# Editing a nanobody against a DUF2147 protein

The target is a DUF2147 domain-containing protein from Shimia thalassica.

Target sequence: MKTALRSVAIAATILTAGLAQADILGTWRTEPSDGATLDVKIAACGDALCGHVVDVNGGADASLIGTQIIKGMTGSDAAGYSGGQIFAPDTGKWYRSKISRSGNNISVSGCVAGGLICRSQIWTTR

Starting nanobody, numbered sequentially along the chain: QVQLVESGGGLVQAGDSLRLACAASGITFSDYSIGWFRQAPGKEREYIARISSSGGITYYADSVKGRYTISRDNAKNTAYLQMNSLKPEDTANYYCAAKLRKKYSLFFDEYDYWGQGTQVTVSS

In silico complex, binder last:
């Protein structure tokens, strides 16, 4: 009687389940700036999350495509995302950043003065 | 040398209209979006209206939406702010500013050039 094979398929599935995805992975569209938007892809990069411009819309400078605008971001939907920085193309500067998810939106911040003065945008999934 | 020169300010009564102009020189005007700002005494500068470089896209702050109209004439290198139904709380120094269209402003609006301002005073 050879009926012991029912559990073996589960073990192979378990080996791949250790790569949990952050819920903010994917492509996000920024708020409009004078009618222009950026599409930003958030992806794993080493032990952190990074974001790169993958498209521009509404007359933004096409040379922005490929620009890294998020680096060093860590966390989860439950705890929020922090420890990272965001690049502002107009100022040419990196700012401390936090990201939080709410439904199909993320709130993305840039802060100065050690995190005391912050502005944010709402990005939507693409 | 880039200049933005505002004009058309003055003293008016509540309910009146004014038209401000922003005359630009020293830039290729059609490459710039134009913003209008105002600053009342003792208050922070308020961003009130914006027009894209082509004129096809506009934005208005809630405080002025429905009363103000921004426009531009690229052939004359001039932007305009039509202000209707003026209220005493519209009293401020009004500034125009220009930003290169290709720059994406993420968090901290940074305009490349600013005018010196024109005063609007609305008496009750």
């Amino acid at each position: 009687m050879k009926t012991a094979l029912r559990s073996v398929a589960i073990a192979a599935t378990i080996l791949t389940a250790g790569l949990a995805q952050a819920d903010i992975l994917g492509t996000w569209r920024t708020e409009p700036s004078d009618g222009a938007t950026l599409d930003v892809k958030i992806a794993a990069c080493g032990d952190a999350l990074c974001g790169h411009v993958v498209d521009v819309n509404g007359g933004a400078d096409a040379s922005l495509i490929g620009t890294q605008i998020i680096k060093g971001m860590t966390g989860s939907d439950a705890a929020g995302y922090s420890g990272g920085q965001i690049f502002a193309p107009d100022t040419g500067k990196w700012y401390r950043s936090k990201i939080s998810r709410s439904g199909n939106n993320i709130s993305v911040s840039g802060c100065v003065a050690g995190g005391l003065i912050c502005r944010s945008q709402i990005w939507t999934t693409r | 040398q880039v200049q933005l020169v505002e004009s058309g300010g003055g003293l008016v009564q509540a309910g009146d209209s004014l038209r401000l102009a922003c005359a630009a020189s020293g830039i290729t005007f059609s490459d710039y979006s134009i913003g209008w700002f105002r600053q009342a005494p003792g208050k922070e500068r308020e961003y009130i209206a914006r027009i894209s470089s082509s004129g096809g896209i506009t934005y208005y702050a809630d405080s002025v939406k429905g009363r103000y109209t921004i426009s531009r004439d690229n052939a004359k290198n001039t932007a305009y702010l039509q202000m209707n139904s003026l209220k005493p709380e519209d009293t401020a120094n009004y500034y125009c500013a220009a930003k290169l269209r290709k720059k994406y402003s993420l968090f901290f609006d940074e305009y490349d050039y600013w005018g010196q301002g024109t005063q609007v005073t609305v008496s009750s």

All structures and binding effects described here are computed predictions, not laboratory measurements.

## Round 1: L106Y and F107N

Both edits fall in the binder's CDR3 loop. Leu106 rests on target Ile86 and Ala88, and its backbone hydrogen-bonds to target Gln121. Phe107 lies across the target's strands, touching Ile86, Val108, Ser109, Gly110 and Arg119 through Gln121.

The pair is predicted to weaken binding, so the starting design remains the incumbent, the best so far. The variant cannot be placed reliably. Asparagine may cover this partly hydrophobic surface poorly, or tyrosine may crowd it; the two effects cannot be separated.

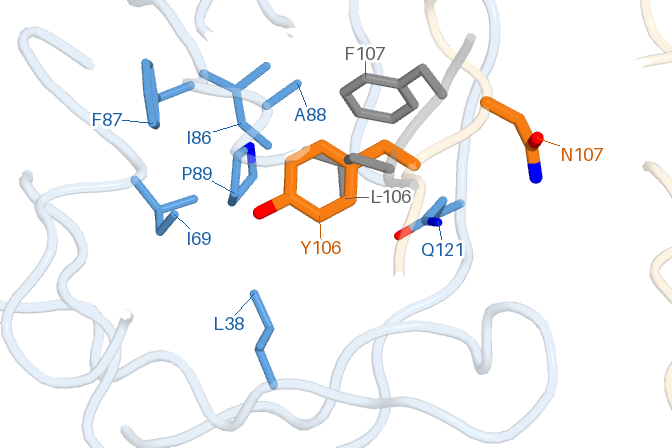
L106Y and F107N near target Ile86, Ala88 and Gln121, with old side chains gray, new ones orange and target residues blue. Dashes in these pictures mark polar contacts in a single prediction; a bond that most other predictions lack is treated as absent in the text.

## Round 2: F108L

Binder Phe108, also in CDR3, sits against target Tyr95, Gly110 and Arg119.

Leucine is expected to reduce affinity and is dropped. Its binding position is uncertain, but hydrophobicity alone seems insufficient: a flat ring probably suits the neighboring tyrosine and arginine better than a branched chain.

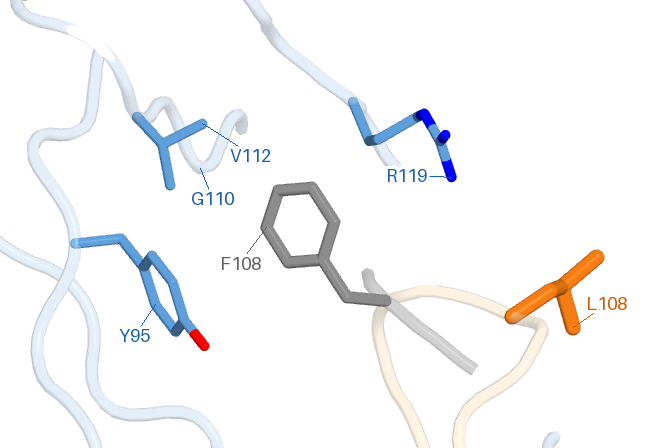
F108L laid onto the earlier design's pose, beside target Tyr95, Gly110, Val112 and Arg119.

## Round 3: K102R and Y104F

In CDR3, Lys102 leans on target Asp61. Binder Tyr104 hydrogen-bonds to target Thr30, Gln121 and the Glu31 backbone, and contacts Ser33, Ala36, Thr37 and Leu38. Its backbone also pairs with that of target Asp90.

This variant is a poorer predicted binder, with no dependable docked structure, and the incumbent stays. Removing the tyrosine hydroxyl could leave a bulky ring without its polar anchors, though the arginine may also contribute.

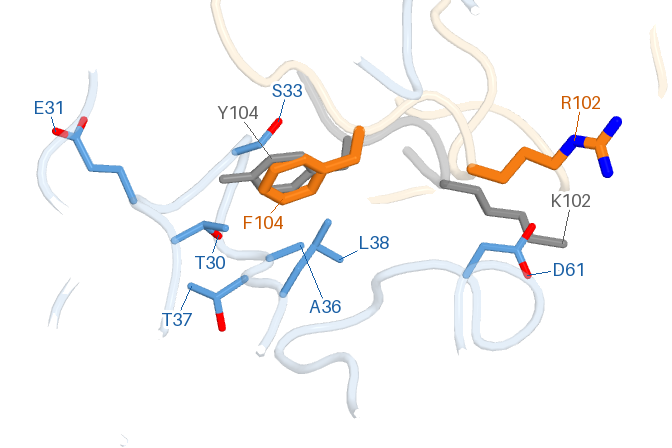
Y104F and K102R with target Thr30, Glu31, Ser33, Leu38 and Asp61.

## Round 4: E110H

Glu110 of the binder's CDR3 rests against target Thr91.

Predicted affinity is essentially unchanged, and the edit is not kept. Histidine only grazes target Asp90, so neither residue appears to contribute much in this setting.

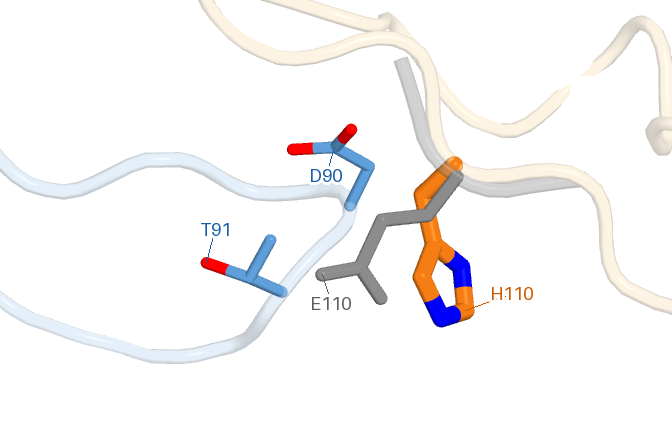
E110H beside target Asp90 and Thr91.

## Round 5: Y104E

Glutamate replaces binder Tyr104, which hydrogen-bonds to target Thr30 and Gln121 and lies against Ala36 and Leu38.

The edit is predicted to weaken binding and is discarded. No trustworthy arrangement emerges. A carboxylate is plausibly costly to bury beside these nonpolar groups, especially with acidic target residues nearby.

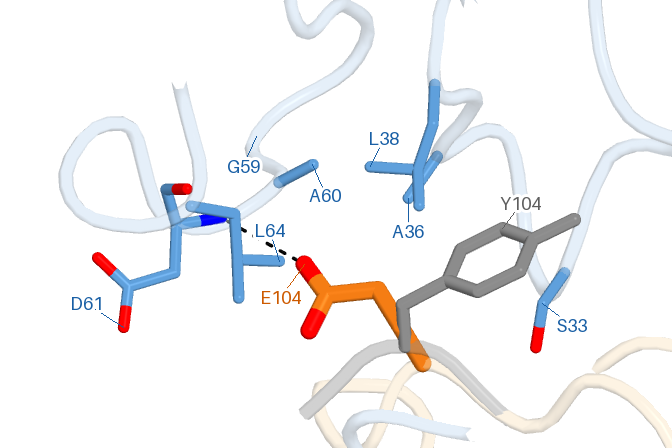
Y104E among target Ser33, Ala36, Leu38, Asp61 and Leu64.

## Round 6: F107E

This edit puts an acid in place of binder Phe107, whose ring covers target Ile86, Val108 and Gly110 and reaches Arg119.

Affinity is expected to fall, so phenylalanine stays. The complex is too uncertain to read contacts from. Any attraction to the target's arginine apparently fails to replace the ring's nonpolar coverage, a reading consistent with round 1.

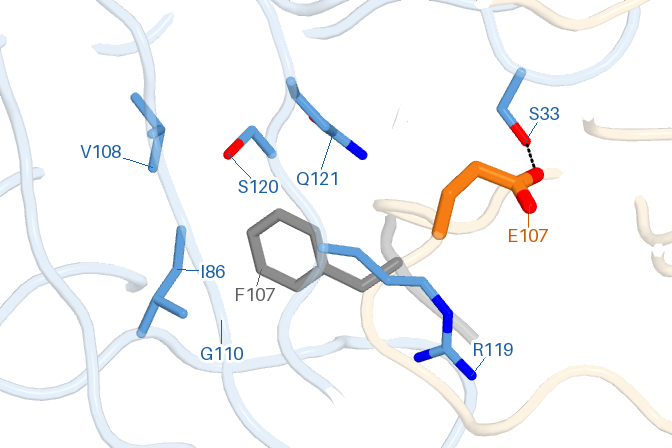
F107E with target Ile86, Val108, Gly110 and Arg119.

## Round 7: Y104V

Small, nonpolar valine replaces binder Tyr104, removing the side chain that bonds to target Thr30, Glu31 and Gln121.

The variant is predicted to bind about as well as the incumbent, which is retained. Valine nestles against target Leu38 and Ala60. The backbone of binder Ser105 gains a hydrogen bond to target Gln121, and binder Leu106 exchanges target Ile86 for Thr30. Binder Phe107 loses target Ser120, while binder Asp109 comes close to the like-charged target Asp90. Gains and losses may cancel, and tyrosine's hydrogen bonds evidently can be spared.

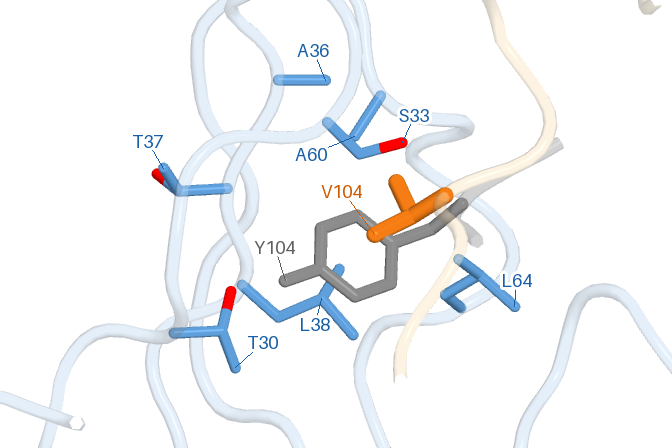
Y104V near target Thr30, Ala36, Leu38 and Ala60.

## Round 8: S33Y and S105H

The binder's Ser33, in CDR1, only brushes target Asp34. Binder Ser105, in CDR3, hydrogen-bonds to target Asp90 and, through its backbone, to the target's own Ser33.

Together the edits are expected to reduce affinity, and neither is carried forward. The model cannot settle on a placement. Histidine may disrupt the short link to the aspartate, but the added CDR1 bulk could equally be responsible.

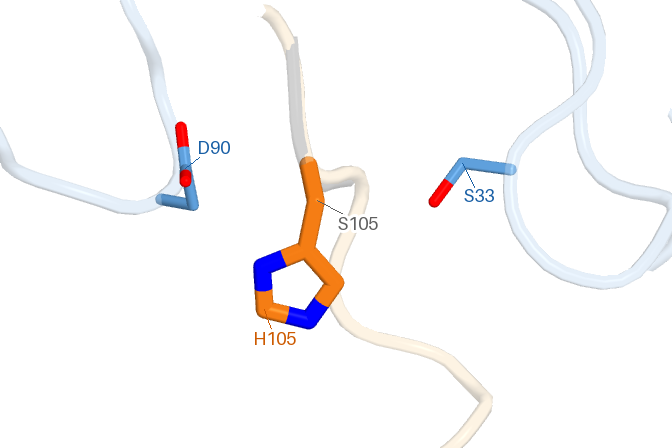
S105H between target Ser33 and Asp90.

## Round 9: I57T

Binder Ile57, in CDR2, makes only glancing contact with target Gly35.

Predicted binding hardly changes, and the incumbent stands. Threonine has no lasting contact with the target, which suggests that this position is peripheral.

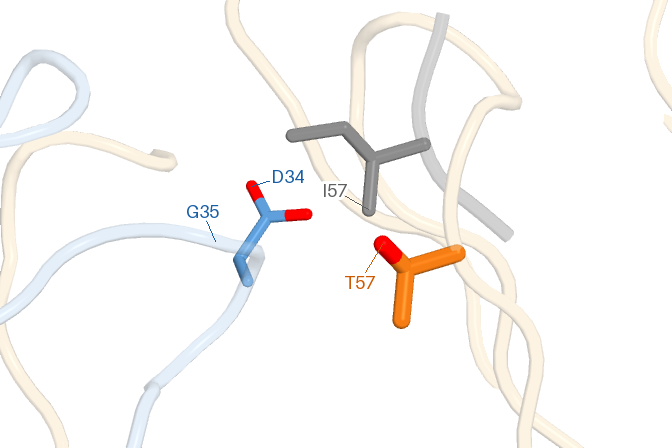
I57T near target Asp34 and Gly35.

## Round 10: Y104P and D109E

Proline replaces binder Tyr104, with its hydrogen bonds to target Thr30, Glu31 and Gln121. Glutamate replaces CDR3 Asp109, which has no persistent target contact.

The pair is predicted to strengthen binding greatly and becomes the incumbent. Pro104 fits against target Ala36, Leu38 and Ala60, while Glu109 just reaches target Asp90. Binder Ser53 in CDR2 gains a hydrogen bond to target Asp34, and binder Lys99 forms a salt bridge with target Asp90. Binder Leu106 again trades target Ile86 for Thr30.

Like valine, proline offers a compact nonpolar surface, and it also restricts the backbone, perhaps holding CDR3 in a favorable shape. Since the edits arrive together, neither can take sole credit.

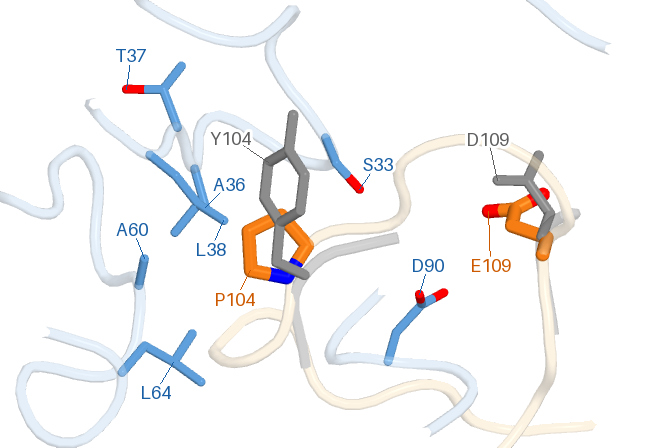
Y104P and D109E with target Ala36, Leu38, Ala60 and Asp90.

## Round 11: E109Y

The incumbent's Glu109 sits at the fringe of target Asp90.

Tyrosine makes no appreciable difference to predicted affinity and is not adopted. It merely skims target Ser33. The previous gain therefore seems not to require glutamate specifically, although removing Asp109 may still have mattered.

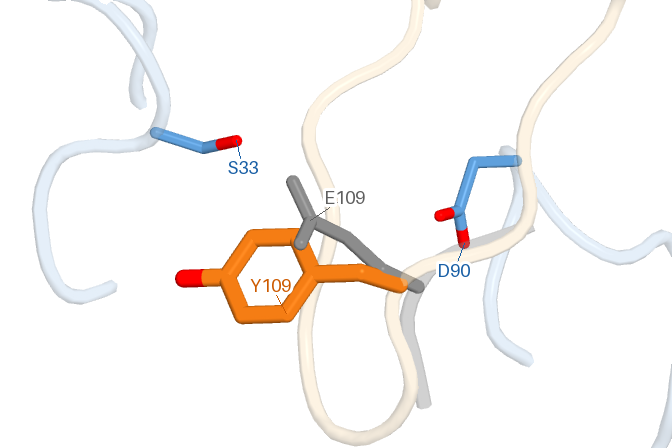
E109Y near target Ser33 and Asp90.

## Round 12: S105Y

Binder Ser105 now hydrogen-bonds to target Ser33 and Gln121 through its backbone, and to target Asp90 through its hydroxyl.

The tyrosine variant is a poorer predicted binder, so serine stays. The backbone bonds survive, but the bond to Asp90 disappears. Tyrosine's hydroxyl probably sits too far from the backbone to do the same job.

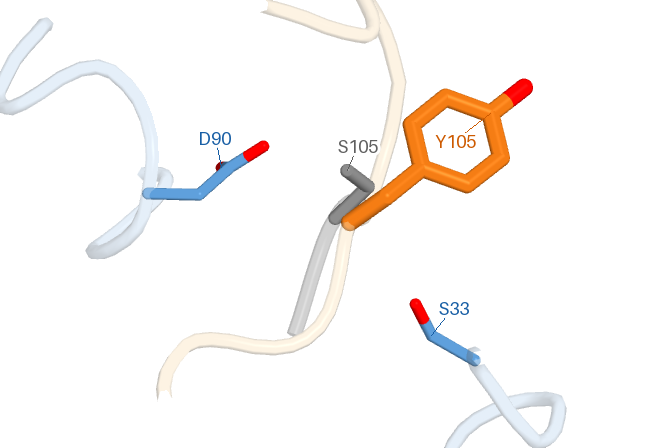
S105Y between target Ser33 and Asp90.

## Round 13: K103I

Lys103 in the binder's CDR3 lies against target Asp90 without forming a salt bridge.

Isoleucine is expected to enhance affinity, and this variant takes over as the incumbent. Ile103 keeps the Asp90 contact and adds target Asp61, Leu64 and Pro89. Nearby, binder Arg101 gains a salt bridge and a hydrogen bond with target Asp34, and binder Lys102 meets target Ala60. Despite the surrounding acids, this site seems to reward a branched hydrocarbon that reaches the leucine and proline.

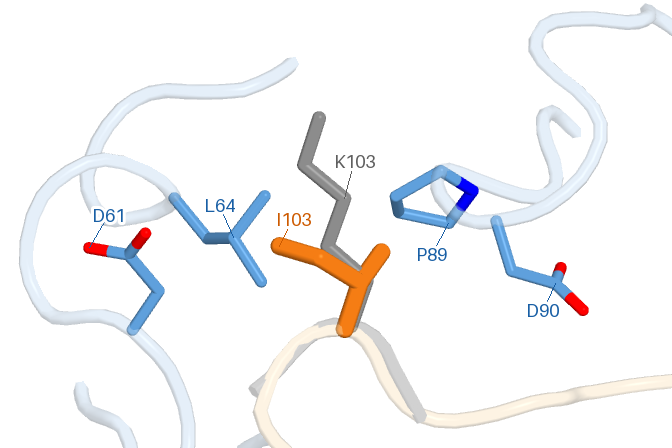
K103I among target Asp61, Leu64, Pro89 and Asp90.

## Round 14: P104F

Phenylalanine replaces binder Pro104, which is seated on target Ala36, Leu38 and Ala60.

Predicted binding weakens sharply, and proline is retained. No credible bound arrangement is found. Phenylalanine gives up proline's compactness and rigidity without supplying the hydroxyl that may have made tyrosine's bulk acceptable.

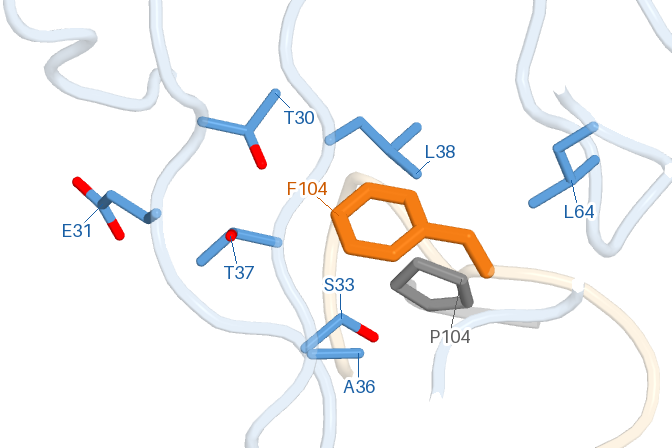
P104F near target Thr30, Ser33, Ala36 and Leu38.

## Round 15: E110H

The edit from round 4 is made in the current incumbent, where binder Glu110 touches target Thr91 and forms a salt bridge with target Lys93.

The result is a better predicted binder and becomes the incumbent. His110 lies against target Asp90 and Thr91, although the salt bridge goes and binder Pro104 loses target Ala60. Removing a negative charge near Asp90 may help, but the contacts do not fully explain the gain. An edit that is neutral in one background can pay off in another.

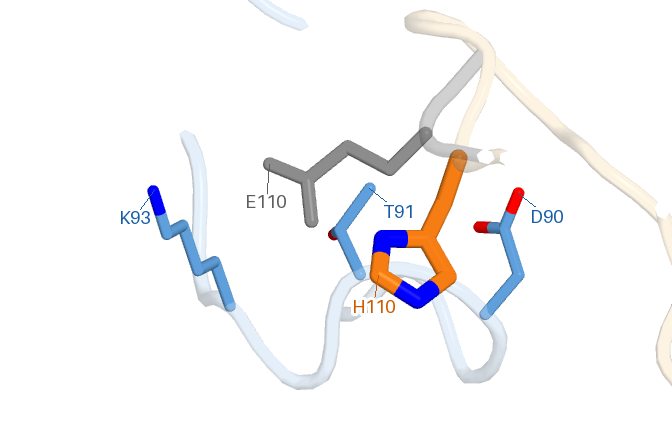
E110H with target Asp90, Thr91 and Lys93.

## Round 16: S105L

Leucine replaces binder Ser105, the hydrogen-bond partner of target Ser33, Asp90 and Gln121.

The edit is expected to reduce affinity substantially and is rejected. The backbone bonds persist, but the Asp90 bond is lost. Binder Phe108 picks up target Cys111, while binder Phe107 loses target Ser120. Placing hydrocarbon beside a carboxylate deprived of its partner is the likely cost, and every larger residue tried here accompanies a predicted decline.

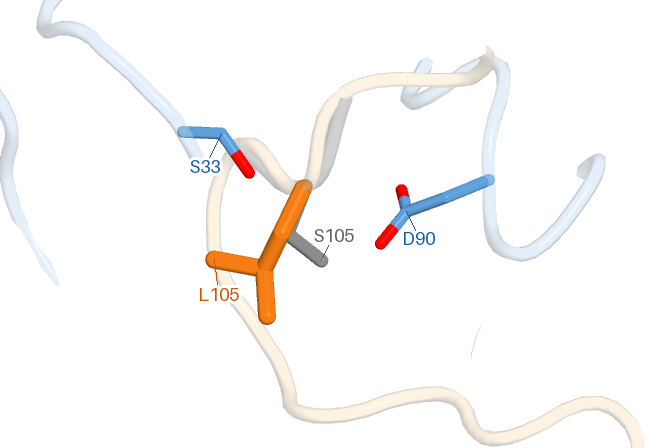
S105L between target Ser33 and Asp90.

## What the target wants from a binder

The best design overall comes from round 15 and carries K103I, Y104P, D109E and E110H. It is a far better predicted binder than the start, and its interface is modelled with confidence.

Final sequence: QVQLVESGGGLVQAGDSLRLACAASGITFSDYSIGWFRQAPGKEREYIARISSSGGITYYADSVKGRYTISRDNAKNTAYLQMNSLKPEDTANYYCAAKLRKIPSLFFEHYDYWGQGTQVTVSS

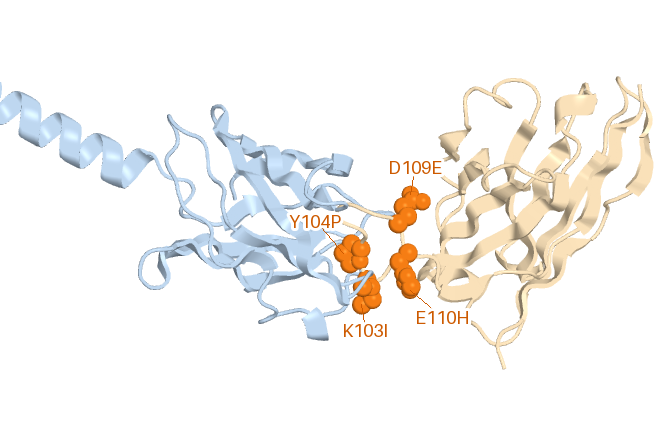
The final complex, with the target pale blue, the binder pale orange and side chains that differ from the start as orange spheres.

CDR3 carries most of the interface. The predictions favor a branched hydrophobic residue at binder position 103, against target Leu64 and Pro89, and a compact one at 104, against target Ala36 and Leu38, with proline in the best design. They favor serine at 105 for its bond to target Asp90. Binder Leu106, Phe107 and Phe108 supply nonpolar coverage, with the two rings lying on the target's strands around Gly110 and Arg119.

Polar contacts complete the modelled interface: binder Lys99 pairs with target Asp90, binder Arg101 and Ser53 engage target Asp34, and binder Lys102 pairs its backbone with that of target Asp61. Histidine is favored at binder position 110 once the other edits are present, while 57 and 109 appear tolerant.

The predictions argue against acids at binder positions 104 and 107, phenylalanine at 104, larger side chains at 105, and exchanging the ring at 108 for leucine.